# Changing a helical minibinder against an Oscillibacter DNA-binding protein

The target is a DNA-binding protein from Oscillibacter, possibly a single domain of it.

Target sequence: MPARMRTAEGALTIIKEADPESAVSLRCIRRLINTGAVPHVAVGCKKLVNVDKLLSYFEGGTNNEN

Starting binder, 82 residues: SSEFEKRVDKASELVLEFARKNKIKDKKSVEKLATGFWKYLERLFREIGGSDSEEIKKRRKYIEERIANALGELLAIVEENN

Predicted structure:
Amino acid sequence: MPARMRTAEGALTIIKEADPESAVSLRCIRRLINTGAVPHVAVGCKKLVNVDKLLSYFEGGTNNEN
Amino acid sequence: SSEFEKRVDKASELVLEFARKNKIKDKKSVEKLATGFWKYLERLFREIGGSDSEEIKKRRKYIEERIANALGELLAIVEENN
């Protein structure tokens, strides 16, 4: 299965659709991408992230909130 | 489907065919091909123009989806070659 690659905005849409009460923000996703916490691929000046890896980061985040 | 969508789909096929034939192996190749595809689609979008806001929105969404799909397929090709 090919990876679901999205911009930060596209990834946020998927997250909010799955959990409208999610506290995840666009700034949060962009920070994770820009710091390298979640890998990305560049397409022109846009960065696309593997949404499933991003979701895994947040789902494991209850143990990593420190 | 529209002439715009047909041209987008044909370009996507050609990019993936090129990637397979050349057995691309690294992230740099993926980024170069995806960027070239994006630039072509942006030019196509500007050249065809839009008649109303709904058609413009549909074309933008179509481009976004096809770039995302192509990127996923390009990464899969690299994985197969490593």

All structures and binding outcomes here are computed predictions, and none comes from an assay.

The target site combines strand residues V41, A42, V43, K46 and L48 with loop residues P2, A3, M5, R6, T7, H40 and G44. From binder helix 2, K27, E31 and T35 hydrogen-bond to the target backbone at H40, A42 and G44 respectively, while A34 and W38 rest against target V43. From helix 3, L71 and L75 cover a hydrophobic patch around target M5 and V41, and E73 meets target P2.

Each variant is built on the template, meaning the best design so far, and is compared with it.

## A68E

In silico, A68E should raise affinity for the target. Binder A68, on helix 3, only grazes target M5, R6 and L48. Glutamate reaches farther and forms a salt bridge with R6, so both length and complementary charge plausibly help. A68E enters the template.

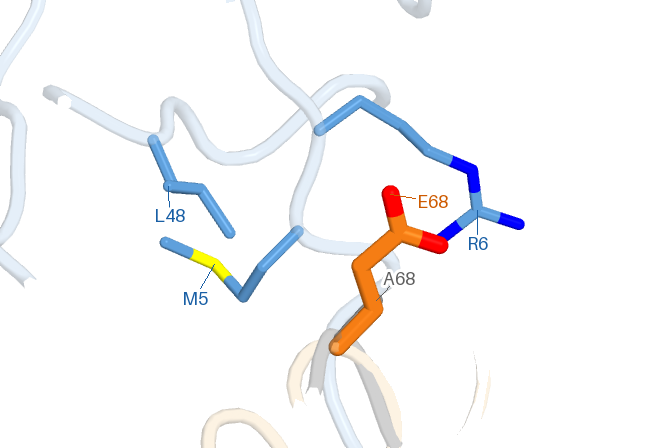
A68E, with the old side chain in gray, the new one in orange, and target M5, R6 and L48 in blue. Each close-up shows one of several predicted models, with close polar atoms joined by dashes; the description keeps to bonds found in a majority of the models.

## G72V

I read the prediction for G72V as a large loss for binding. Binder G72, on helix 3, lies just within reach of target P2, A3 and M5. With valine there, the binder cannot be placed reliably on the target. Glycine may allow a close approach that a branched side chain obstructs. The template keeps G72.

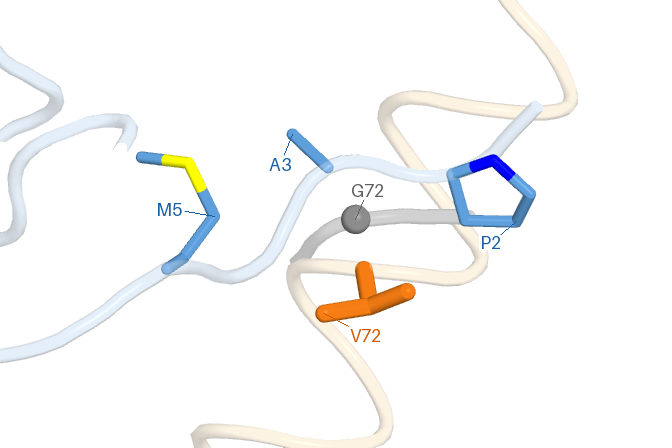
G72V beside target P2, A3 and M5.

## K27R and L75F

For K27R with L75F, the computed verdict is a severely impaired binder. Arginine at binder position 27 keeps the hydrogen bond to target H40 but gives up lysine's contact with V41. Phenylalanine at 75 touches target M5 and V41, as leucine does.

Elsewhere, binder E31 loses its hydrogen bond and packing with target A42, and binder T35 loses its bond to G44. The bulkier residues may disturb how helix 2 sits on the strand, though neither can be blamed alone. Both changes are dropped.

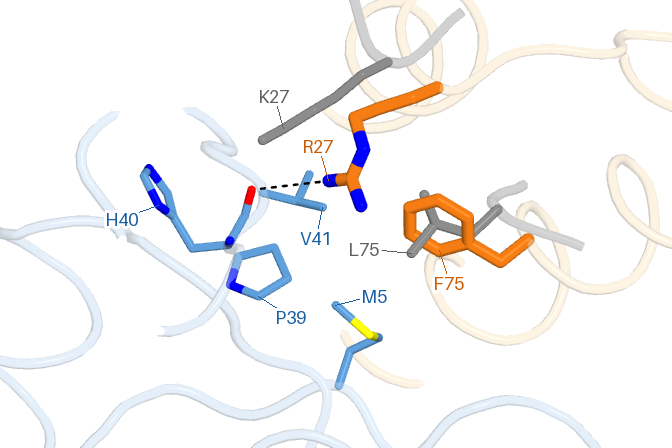
K27R and L75F with target M5, P39, H40 and V41.

## E31F and G72Y

With E31F and G72Y, predicted affinity trails far behind the template's. Binder E31 normally lies against target V41 and A42 and bonds to the A42 backbone, while G72 skims P2, A3 and M5. The variant has no trustworthy bound structure. Phenylalanine lacks a hydrogen-bonding side chain and tyrosine may crowd position 72, so either could contribute. The template stands.

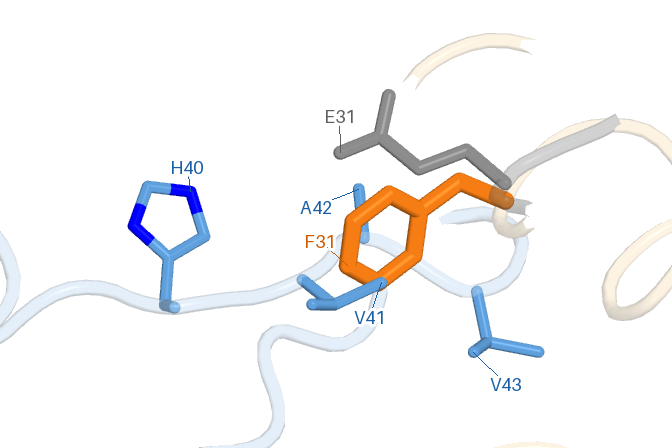
E31F overlaid on the template's pose, with target H40, V41, A42 and V43.

## E64D and L71V

Introduced together, E64D and L71V are a predicted improvement for binding. On helix 3, binder E64 has no lasting target contact, whereas D64 brushes target K46. Valine at 71 retains leucine's contacts with target M5, V41 and L48 but no longer reaches V43. Binder E68, meanwhile, loses its salt bridge to R6 and gains packing against L48.

A smaller hydrophobic residue may let the helix settle more comfortably on the patch, but the two changes are not tested separately. Both join A68E in the template.

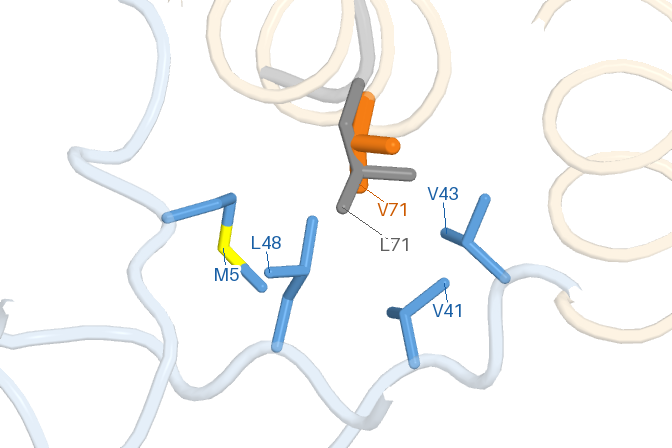
L71V among target M5, V41, V43 and L48.

## A34K and L75V

Relative to the template, A34K with L75V is expected to bind far worse. In the template, binder A34 touches target V43, and L75 touches M5 and V41. No dependable pose emerges for the variant. Lysine may force a long, charged side chain against a nonpolar surface, and valine may fall short of leucine's reach. Neither is kept.

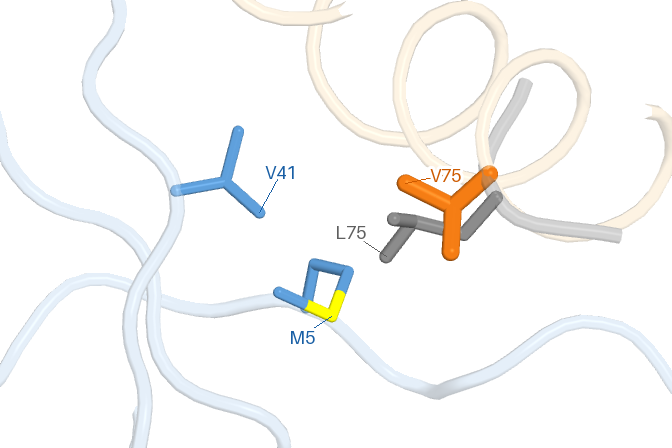
L75V overlaid on the template's pose, with target M5 and V41.

## L75R

In silico, L75R should lower affinity for the target. Binder L75 spans target M5 and V41, but arginine holds only M5. This single change suggests that the position benefits from a hydrophobic side chain shaped to meet both. L75 stays.

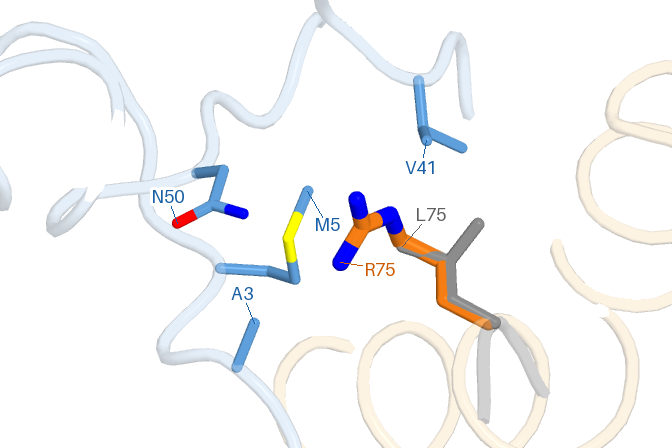
L75R with target A3, M5, V41 and N50.

## K27Q and E31N

As I read the prediction, K27Q with E31N is a loss for binding. Binder Q27 preserves the hydrogen bond to target H40 but not the packing on V41. N31, shorter than glutamate, only grazes target V41 and A42 and loses the backbone bond. Helix 2 seems to need side chains that lie along the strand as well as bond to it. The template is unchanged.

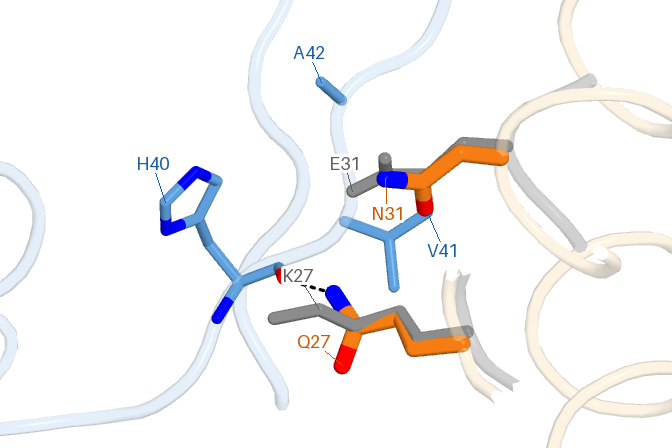
E31N and K27Q beside target H40, V41 and A42.

## E31R and E68R

The computed verdict on E31R with E68R is a greatly impaired binder. In the template, E31 bonds to target A42, and E68 rests against target M5, R6 and L48. Reversing both charges leaves the binder's placement uncertain. Repulsion between binder R68 and target R6 is one plausible cause, and loss of the backbone bond is another. Both glutamates remain.

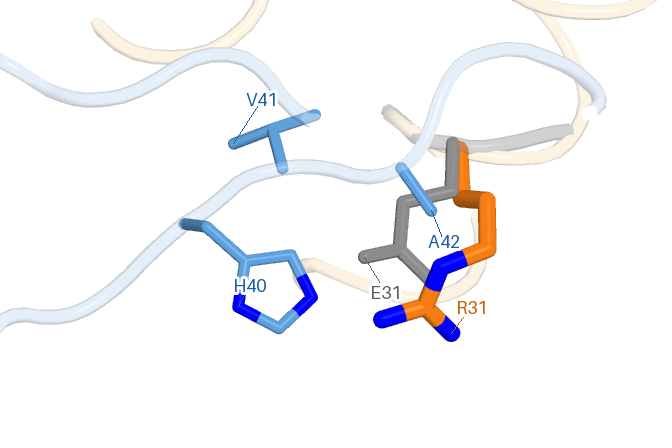
E31R overlaid on the template's pose, with target H40, V41 and A42.

## A34L and L75P

The modelled affinity with A34L and L75P falls far below the template's. Binder L34 still meets target V43, but P75 loses leucine's hold on M5 and V41. The pose shifts, and binder K27 loses its packing against V41. Proline probably distorts helix 3, although extra bulk at 34 could also displace the binder. Neither change is carried forward.

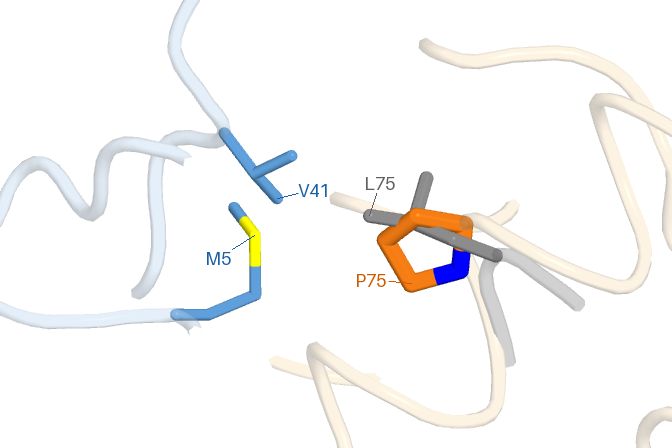
L75P with target M5 and V41.

## K39S

Introduced into this binder, K39S is predicted to be neutral for binding. Neither lysine nor serine at this helix 2 position makes a lasting target contact, which likely explains the indifference. The template keeps K39.

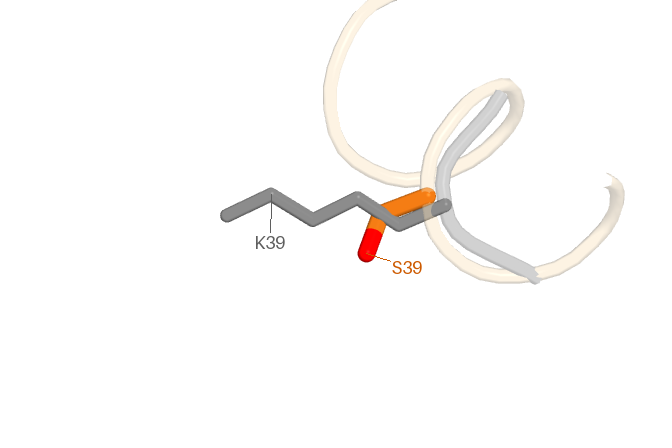
K39S, with no target residue close enough to draw.

## K39S and E73R

Relative to the template, K39S with E73R is expected to bind about the same. Binder position 39 again stays off the target, and R73 lies against target P2 just as glutamate does. That contact apparently depends little on charge. Neither change is adopted.

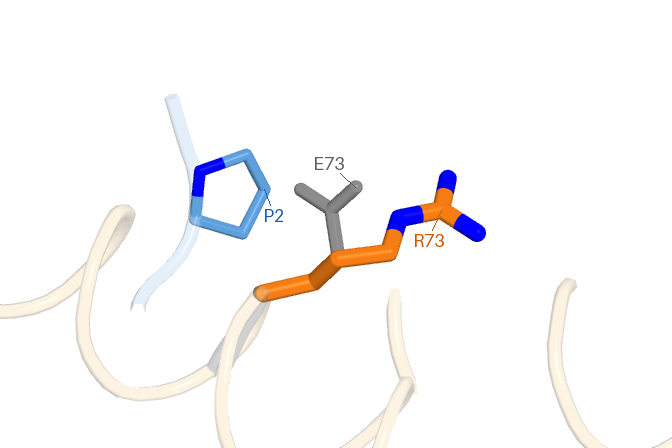
E73R beside target P2.

## K27L and K32R

In silico, K27L with K32R should leave affinity essentially unaltered. Binder L27 keeps the contact with target V41 but loses the hydrogen bond to H40. Position 32, also on helix 2, has no steady contact with either side chain.

Compare K27R and K27Q, which keep the bond and lose V41 in variants predicted to bind worse. Packing may matter more than the bond here, though each variant carries a second change. The template stays as it is.

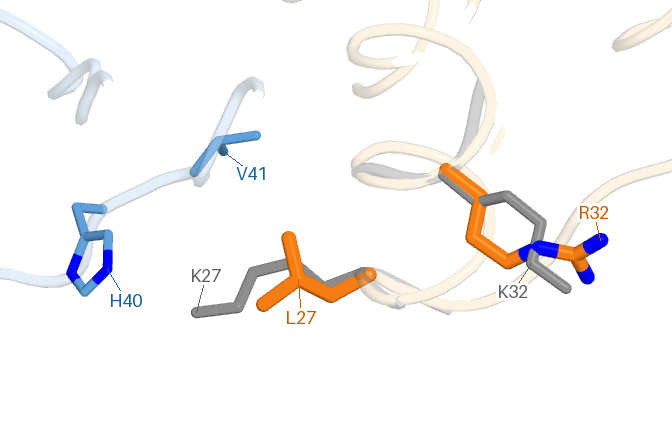
K27L and K32R with target H40 and V41.

## K58R and A70L

I take K58R with A70L to be a non-event for predicted binding. Neither helix 3 position engages the target before or after. Binder I67 gains a contact with target V43, but it brings no evident benefit. The changes are not retained.

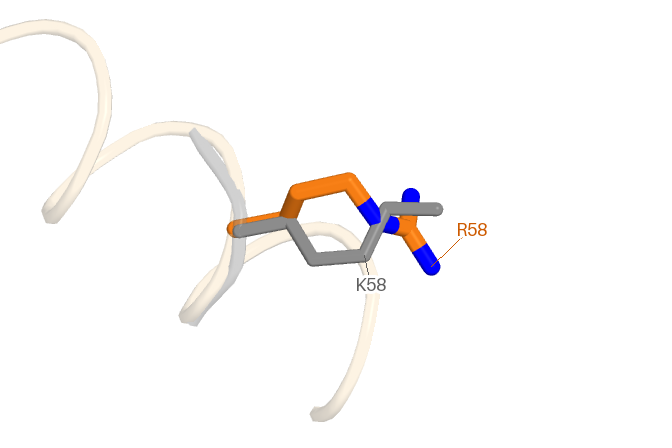
K58R, with no target residue near enough to show.

## K23R

For K23R, the computed verdict is a roughly equivalent binder. This binder loop position keeps its positive charge and has no persistent target contact either way. K23 remains.

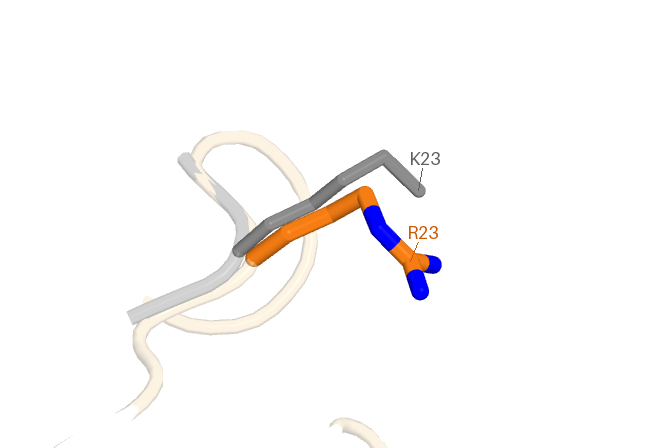
K23R, with no target residue within drawing range.

## V30N and V71F

With V30N and V71F, predicted affinity trails the template's by a wide margin. Binder V30, on helix 2, lightly touches target V41, while V71 sits against M5, V41 and L48. The variant yields no reliable complex. Phenylalanine may overfill the patch, and asparagine brings a polar group near a hydrophobic surface, but their effects cannot be separated. Both valines stay.

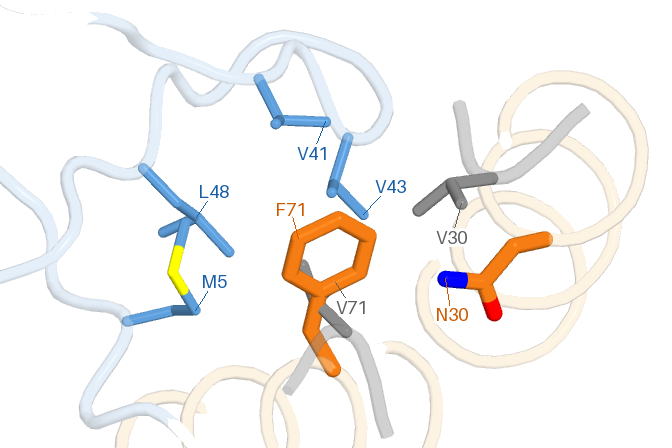
V71F and V30N with target M5, V41, V43 and L48.

## The final design and what the target wants

The best design carries E64D, A68E and L71V, and is predicted to bind far better than the start, with a confidently modelled interface.

Final sequence: SSEFEKRVDKASELVLEFARKNKIKDKKSVEKLATGFWKYLERLFREIGGSDSEEIKKRRKYIDERIENAVGELLAIVEENN

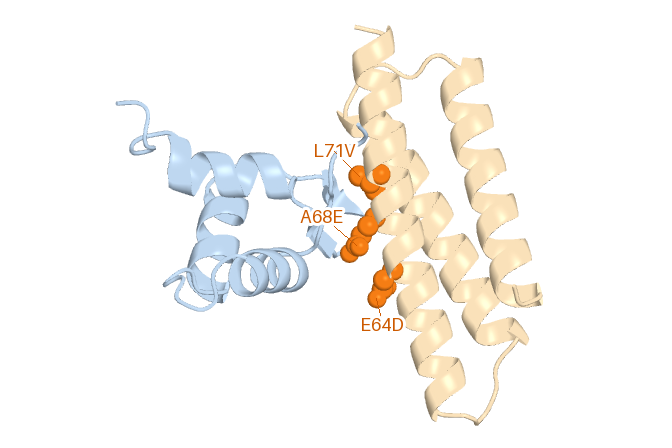
The final complex, with the target in pale blue, the binder in pale orange, and the side chains changed from the start as orange spheres.

On binder helix 2, the predictions favor a close fit to the target strand. E31 and T35 supply hydrogen bonds to the backbone of target A42 and G44, small A34 and aromatic W38 cover V43, and position 27 appears to need enough hydrocarbon in the right shape to meet V41.

On helix 3, they favor moderately sized aliphatic residues, V71 and L75, over target M5 and V41. They also favor glutamate at 68 near target R6 and L48, and glycine at 72, where room seems scarce. D64, near target K46, is supported only in combination with V71.

The predictions argue against bulk at 72 and arginine at 75. With less certainty, because the changes come in pairs, they also disfavor replacing E31, enlarging A34, and placing asparagine at 30, arginine at 68, phenylalanine at 71, or phenylalanine, valine or proline at 75. The changes tried at binder positions 23, 32, 39, 58, 70 and 73 make little predicted difference.